The target was a MarR family winged helix-turn-helix transcriptional regulator from Williamsia.

Target sequence: MEPSLGDRAADALGTLLNRQTRIGLYRSITDGLSDLGVTPATYTVISGVARYGPISAAGLAPLAGVERSVASRYAARLVEGGLVARASDPADGRSTLLSLTDDGARVTALMRHRLGEELTRRMADWPDGLADAFVAGFERFVGDC

Starting binder sequence: METLAEFLRKHATEEQLREILEFAERYRNFIFGDDALELWLQRHGMEDIAEFMVLNLYTIRDFERFAKEVLAE

In silico complex, binder last:
């Protein structure tokens, strides 16, 4: 019995979500940013601050897929690099909230642009119309989630 | 370029290497084994080893191989 369309899609999804695929993408989009504290290891923390900030390191840790101590350590590097700022939580003075600086917003935008360029490059030699159909279908697919 | 074996010699105790090997042998065929190893290392005070794993794209099977190699020295 040949595999269903759903089975084939599940295999492709498994490849996309694979750790090596994810970290490979992080490498390409963070290239050259290590002096600012941005590496494949710290990427989920800065992208998490961009998406969920203002947020404490403790609150961010599960969203970024790291332990609390690691989230705090990576955030400290991003603060040192000028990309993340700390502020006291007005609701809890013992807690600090992380948010992007203007430079952090610019670096995050650069990384999003690099991701778009990488994805475009991967589709560059596809037959006419296939990339457009794929993106339209993908947008619909993830919108139904 | 520092290899995983060289890094483990510098940054893991013999007890930690045995724990790494036991974890890797138990979970090497788990589909999220690499992610599980990274989080386990972070929880067990081996955050620098976990970061090295990410930055150099090592797998749980690499850890099984090289922890075993270092323990045999």
């Amino acid at each position: 019995m040949e595999p269903s369309l759903g089975d084939r899609a599940a295999d492709a999804l498994g490849t996309l979500l694979n750790r090596q695929t994810r970290i490979g993408l992080y490498r390409s989009i963070t290239d050259g940013l290590s002096d600012l504290g941005v590496t494949p290891a710290t990427y989920t923390v800065i992208s998490g601050v961009a998406r969920y900030g203002p947020i404490s390191a403790a609150g961010l840790a599960p969203l970024a897929g790291v332990e609390r101590s690691v989230a705090s350590r990576y955030a400290a590097r991003l603060v040192e690099g000028g990309l993340v700022a700390r502020a006291s939580d007005p609701a809890d003075g013992r807690s600090t909230l992380l948010s992007l600086t203007d430079d952090g917003a610019r670096v995050t935008a650069l990384m999003r642009h690099r991701l778009g360029e990488e994805l475009t490059r991967r589709m560059a030699d596809w037959p006419d119309g296939l990339a457009d159909a794929f993106v339209a279908g993908f947008e619909r697919f993830v919108g139904d989630c | 370029m520092e290899t995983l074996a060289e890094f483990l010699r510098k940054h893991a105790t013999e007890e930690q290497l045995r724990e790494i090997l036991e974890f890797a042998e138990r979970y090497r065929n788990f589909i999220f084994g690499d992610d599980a190893l990274e989080l386990w290392l972070q929880r067990h005070g081996m955050e620098d080893i976990a970061e090295f794993m990410v930055l150099n794209l090592y797998t749980i099977r690499d850890f099984e191989r090289f922890a075993k190699e270092v323990l045999a020295e």

All structures and binding effects described here were computed, and only experiments could confirm them.

## Variant 1: D34Y and Q42F

Both replacements lay in binder helix 3. D34 had rested against target R19, while Q42 had touched target E67 and V70 and hydrogen-bonded to the E67 backbone. The calculation strongly disfavored the pair, and the starting design remained the parent. No reliable binding arrangement emerged. Phenylalanine cannot reproduce glutamine's side-chain hydrogen bond, which may have contributed.

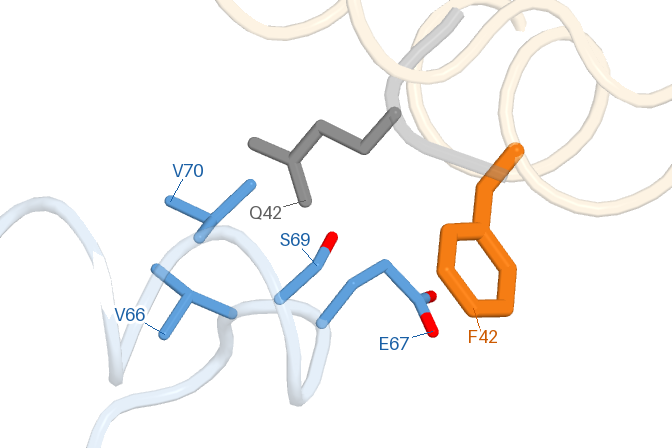
Q42F is shown near target V66, E67, S69 and V70, with the old side chain gray, the new one orange and target residues blue. Dashes in these pictures mark polar contacts in a single prediction; the description keeps to bonds found in a majority of the models.

## Variant 2: E47P and N56Q

In binder helix 4, E47 had lain against target V70, and N56 had only grazed target R27. Predicted affinity fell sharply, and the binder could not be placed with confidence. Proline lacks a backbone amide hydrogen and may have distorted the helix, although its effect was not separated from that of N56Q.

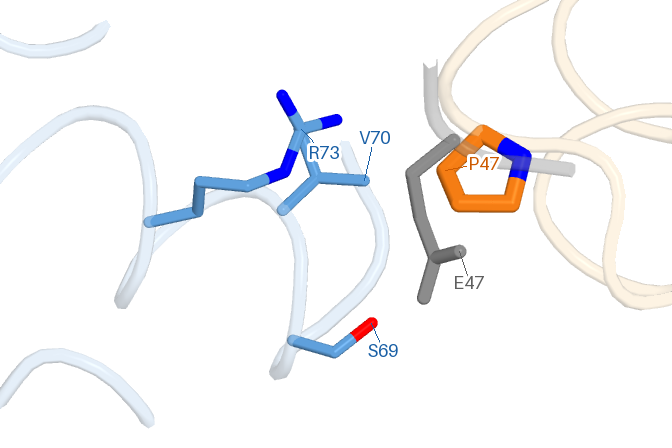
E47P is shown with target S69, V70 and R73.

## Variant 3: L39H and D48I

Binder L39 had made a nonpolar contact with target V66, and D48 had formed a salt bridge with target R73. Replacing them was predicted to be highly damaging, leaving no well-defined complex. Histidine is more polar than leucine and isoleucine carries no charge, so either could have been a poor match.

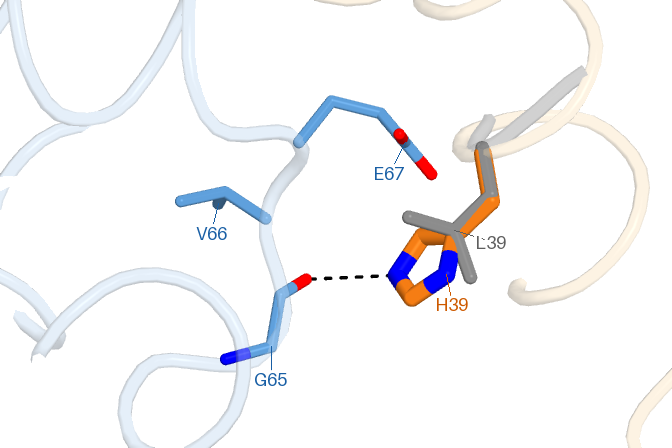
L39H appears beside target G65, V66 and E67.

## Variant 4: E51N

E51, in binder helix 4, had touched target A41 and Y74 and formed salt bridges with R73 and R77. This single replacement caused a steep fall in predicted affinity, and the binder's position became uncertain. Asparagine is polar but shorter and neutral, suggesting that the site needed glutamate's reach, its charge or both.

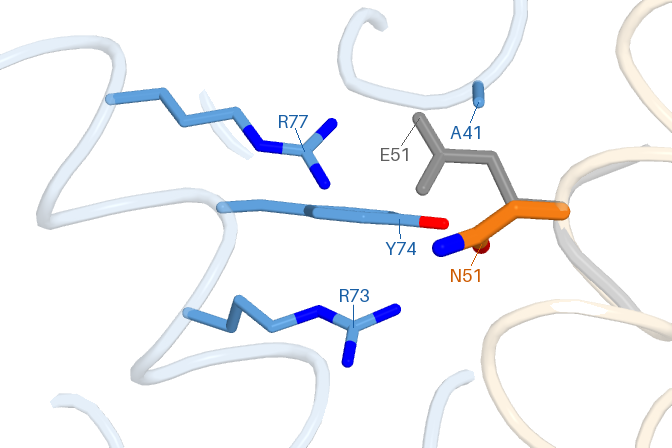
E51N, overlaid on the parent's pose, is shown with target A41, R73, Y74 and R77.

## Variant 5: D48T and E51L

Binder D48 and E51 had both paired with target R73, and E51 also with R77. The variant was heavily disfavored by the calculation and gave no dependable complex. Leucine offered nonpolar surface, but neither new side chain could balance the arginines' charge, a likely cause of the loss.

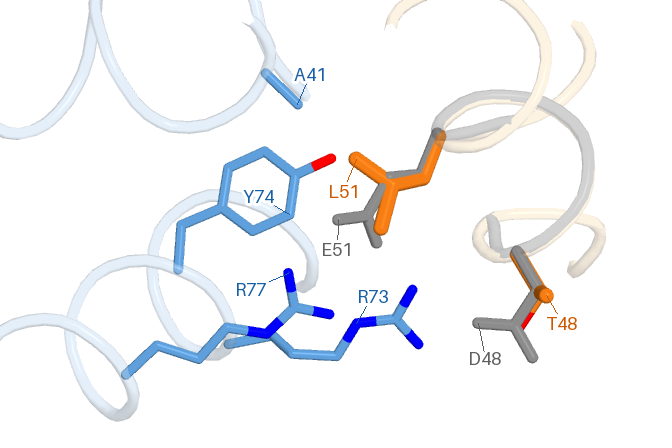
E51L and D48T, overlaid on the parent's pose, are shown with target A41, R73, Y74 and R77.

## Variant 6: R43D

R43, in binder helix 3, had lain against target E67 and formed a salt bridge with it. Reversing its charge was predicted to be severely damaging. No convincing placement was found, plausibly because a short acidic side chain had replaced a long basic one facing a glutamate.

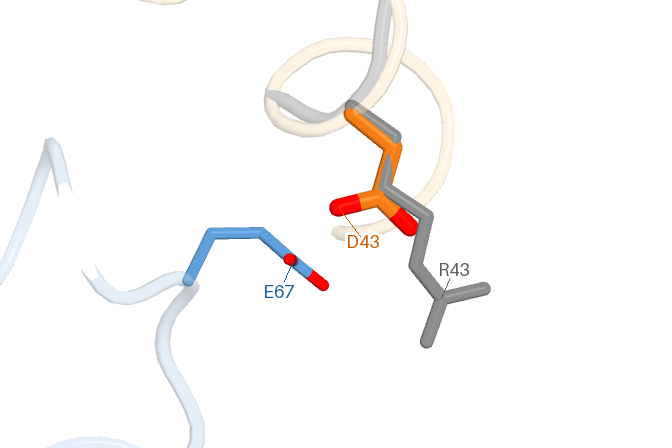
R43D, overlaid on the parent's pose, is shown with target E67.

## Variant 7: D34Y

Here binder D34, which had touched target R19, was replaced alone. Predicted affinity fell, though less than in variant 1. The tyrosine reached target R19, Q20 and I23, but binder D35 lost its salt bridge to R19, and binder E47 its contact with target V70. The added bulk apparently did not repay the disruption of existing interactions.

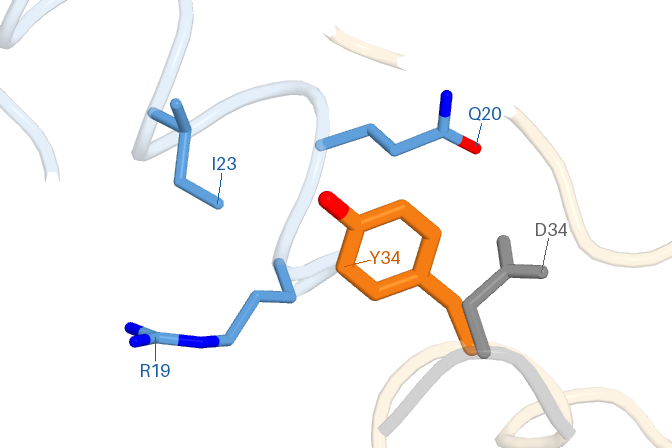
D34Y is shown with target R19, Q20 and I23.

## Variant 8: R43Q

Glutamine took the place of binder R43, the salt-bridge partner of target E67. The calculation strongly disfavored it and produced no trustworthy complex. Since even a neutral hydrogen-bonding residue fell short, repulsion alone probably did not explain R43D; the arginine itself seemed valuable.

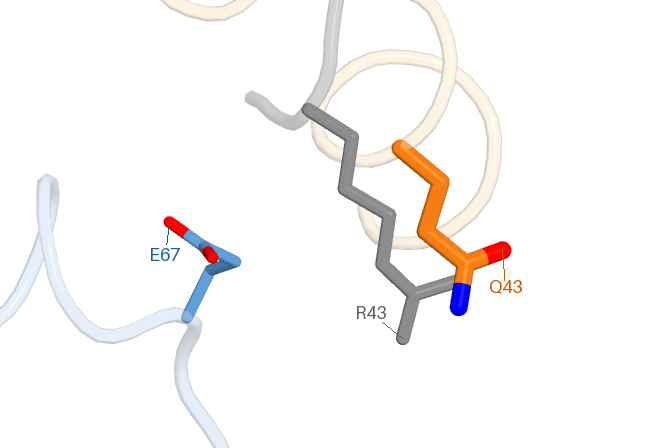
R43Q appears beside target E67.

## Variant 9: E38M and R43E

In binder helix 3, E38 had touched and formed a salt bridge with target R19, as R43 had with target E67. A large drop in predicted affinity followed, with no reliable binding geometry. Both charge pairs had been removed, but the earlier replacements of R43 suggested that R43E could have sufficed, leaving the cost of E38M unknown.

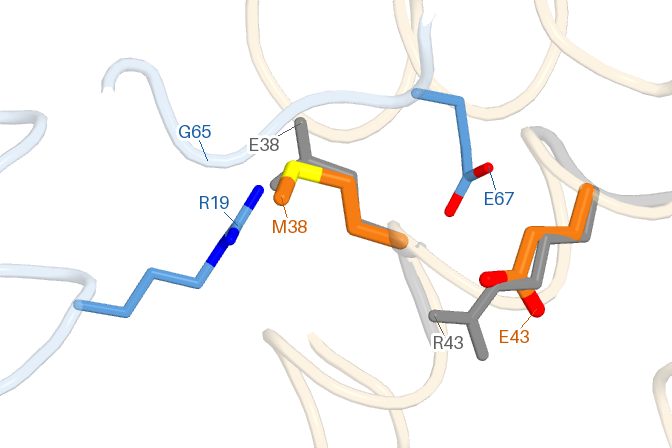
R43E and E38M, overlaid on the parent's pose, are shown with target R19, G65 and E67.

## Variant 10: L39F and E51K

Binder L39 had rested on target V66, and E51 had paired with target R73 and R77. Together the replacements were predicted to be very damaging, and the complex was poorly defined. Lysine would bring positive charge toward the arginines, which probably hurt whether or not phenylalanine fitted at position 39.

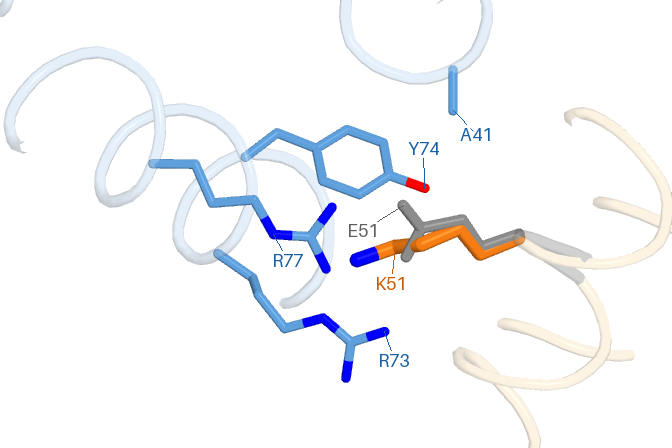
E51K, overlaid on the parent's pose, is shown with target A41, R73, Y74 and R77.

## Variant 11: E51F and L57F

Besides its salt bridges, binder E51 had contacted target A41 and Y74, while L57, in the loop after helix 4, had touched target Q20 and I23. Predicted affinity dropped steeply, and no credible arrangement was obtained. Losing the carboxylate at position 51 could again account for this, so little was learned about L57F.

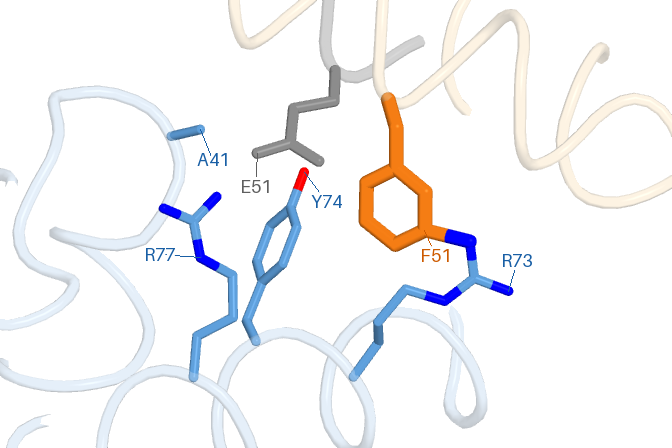
E51F is shown with target A41, R73, Y74 and R77.

## Variant 12: E51Y and V54I

In binder helix 4, V54 had nestled against target I23 and A41, a turn away from E51 and its arginine partners. This combination was strongly disfavored, and the calculation could not settle the binder's position. Tyrosine's hydroxyl was probably no substitute for a negative charge, while the effect of the larger isoleucine remained unresolved.

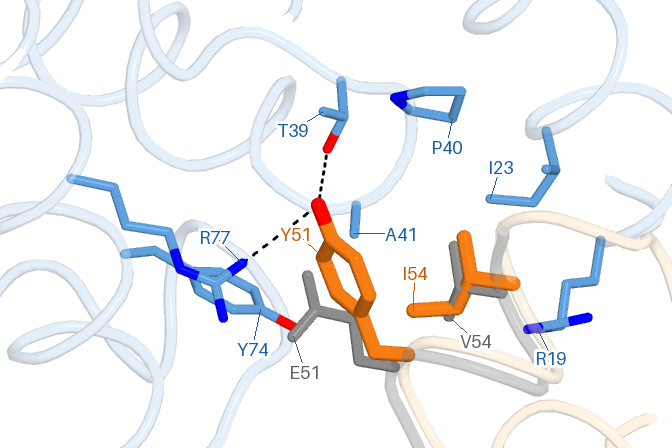
E51Y and V54I are shown with target R19, I23, T39, P40, A41, Y74 and R77.

## Variant 13: K10E and R28K

Neither binder K10, in helix 1, nor R28, in a loop, had made lasting contact with the target. The replacements were predicted to be tolerated, with little change, and the parent was retained. The new residues also stayed clear of the target, which probably explained why even a charge reversal mattered so little.

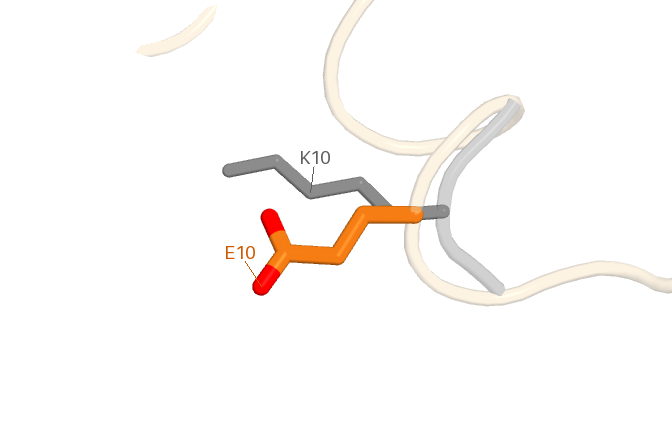
K10E is shown with no target residue near enough to draw.

## Variant 14: A36E and L57M

Binder A36, in helix 3, had no steady partner on the target, whereas L57 had touched target Q20 and I23. Predicted affinity rose, and this variant became the parent. M57 kept those contacts, reached target R27 and formed a hydrogen bond to Q20 through its backbone. Its longer, flexible side chain may have fitted this surface better, although E36, still without a steady contact, could have contributed indirectly.

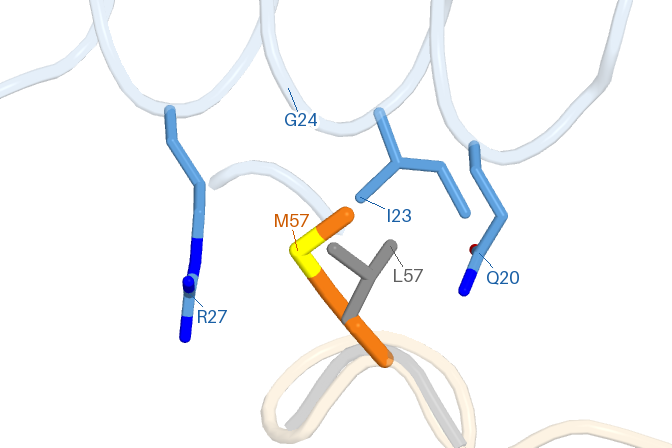
L57M is shown with target Q20, I23, G24 and R27.

## Variant 15: L39E and E47S

Binder L39 and E47 had covered target V66 and V70, respectively. The new pair was predicted to be highly damaging and yielded no dependable complex. Placing a charge against one valine and shortening the side chain over the other may both have weakened nonpolar contact.

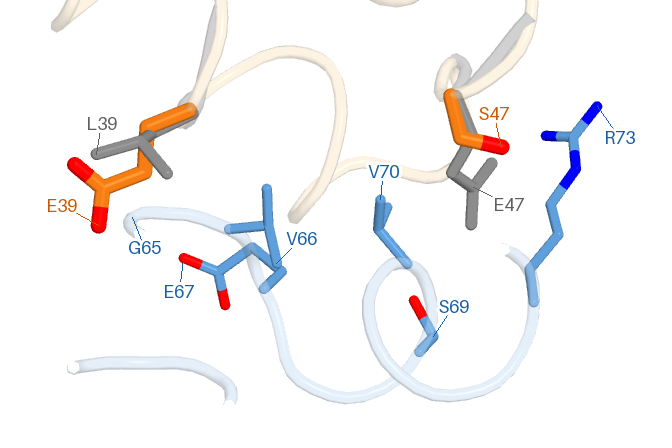
E47S and L39E, overlaid on the parent's pose, are shown with target G65, V66, E67, S69, V70 and R73.

## Variant 16: Y58A

Y58, in the binder loop following helix 4, had only brushed target R19. Its replacement was predicted to be advantageous and was carried forward. Alanine lay at the fringe of target R19 and Q20, while binder L55 gained contact with target P40. Removing the ring may have let the neighboring helix settle more closely.

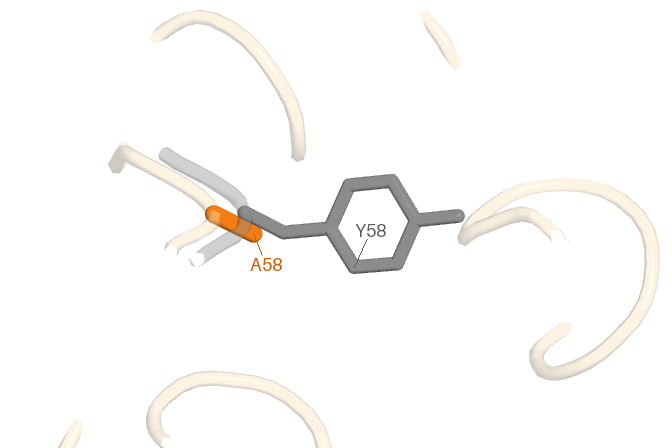
Y58A is shown with no target residue close enough to draw.

## Variant 17: L39V and R43Q

In the parent, binder L39 still touched target V66, and R43 still paired with target E67. Predicted affinity fell far below the parent's. V39 lost V66 and only skimmed target G65 and E67, while Q43 touched and hydrogen-bonded to E67. Valine was probably too short, and, consistent with variant 8, glutamine seemed a poor substitute for a charged partner.

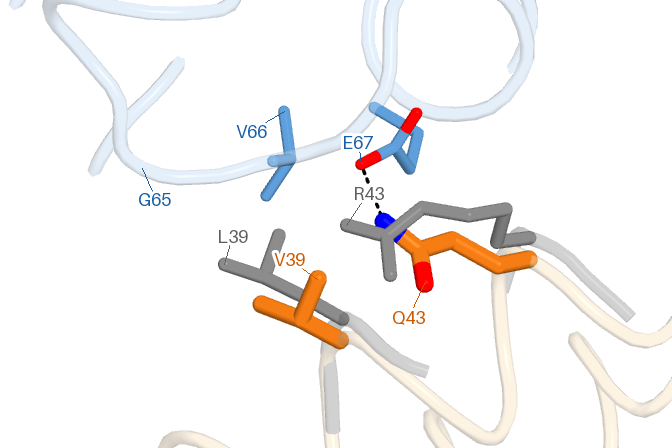
L39V and R43Q are shown with target G65, V66 and E67.

## Variant 18: E47Q and D48E

Binder E47 had lain on target V70, and D48 had formed a salt bridge with target R73. Although chemically conservative, the replacements were heavily disfavored by the calculation. Q47 only grazed V70 and R73, and E48 no longer bridged to R73. Binder L55 regained a contact with target A41, apparently too little to compensate. Charge alone did not preserve the salt bridge, suggesting that geometry also mattered.

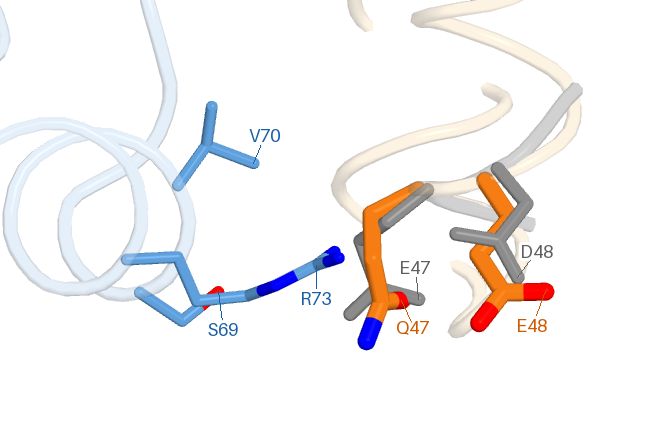
E47Q and D48E are shown with target S69, V70 and R73.

## Variant 19: M1S and I31P

Binder M1, at the amino terminus, and I31, in the loop before helix 3, had made no steady target contacts. The calculation favored this variant, which became the parent. Neither new residue engaged the target, but binder E38 and L55 gained packing against target R19 and A41, respectively, while binder M53 lost contact with R19. Proline might have stiffened the loop, though the contacts did not establish a cause.

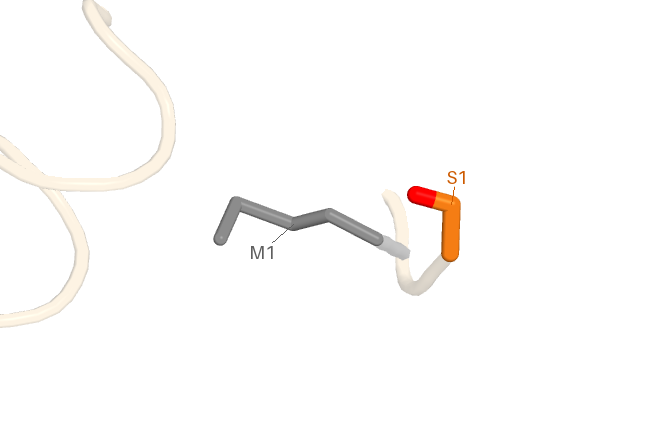
M1S is shown with no target residue within drawing range.

## What the predictions favored

Variant 19 was the best design, combining M1S, I31P, A36E, L57M and Y58A. Its interface was modelled with confidence, and its predicted affinity was far above that of the starting design.

Final binder sequence: SETLAEFLRKHATEEQLREILEFAERYRNFPFGDDELELWLQRHGMEDIAEFMVLNMATIRDFERFAKEVLAE

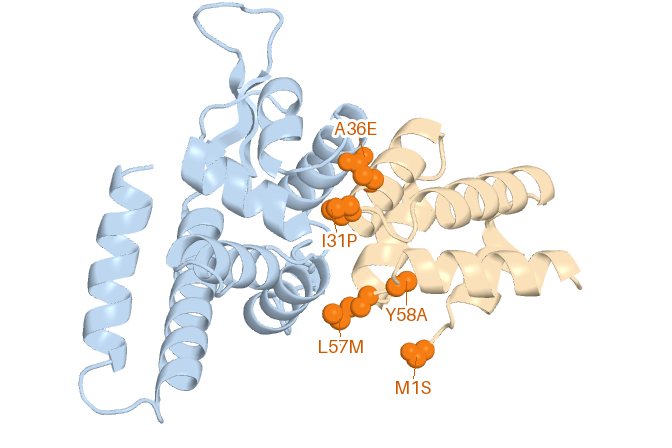
The final complex is shown with the target pale blue, the binder pale orange and side chains that differ from the start as orange spheres.

The predictions favored a binder that matched the target's charges through helices 3 and 4. Single replacements gave the clearest support for glutamate at binder position 51, facing target R73 and R77, and arginine at 43, facing target E67. Acidic D34, D35 and E38 gathered around target R19, with D35 also reaching R22, and D48 paired with R73.

Around these charges, the favored design kept L39 on target V66, Q42 hydrogen-bonded to the target E67 backbone, E47 on target V70, and nonpolar V54 and L55 against the target patch of I23, P40 and A41. Evidence for these individual choices was weaker, since none was replaced alone.

The calculation disfavored neutralizing or reversing the charges at binder positions 43 and 51, and placing tyrosine at 34. Predicted gains came from the margins, in variants with flexible methionine at 57, small alanine at 58 and replacements outside the contact surface, all of which left the central charged residues in place.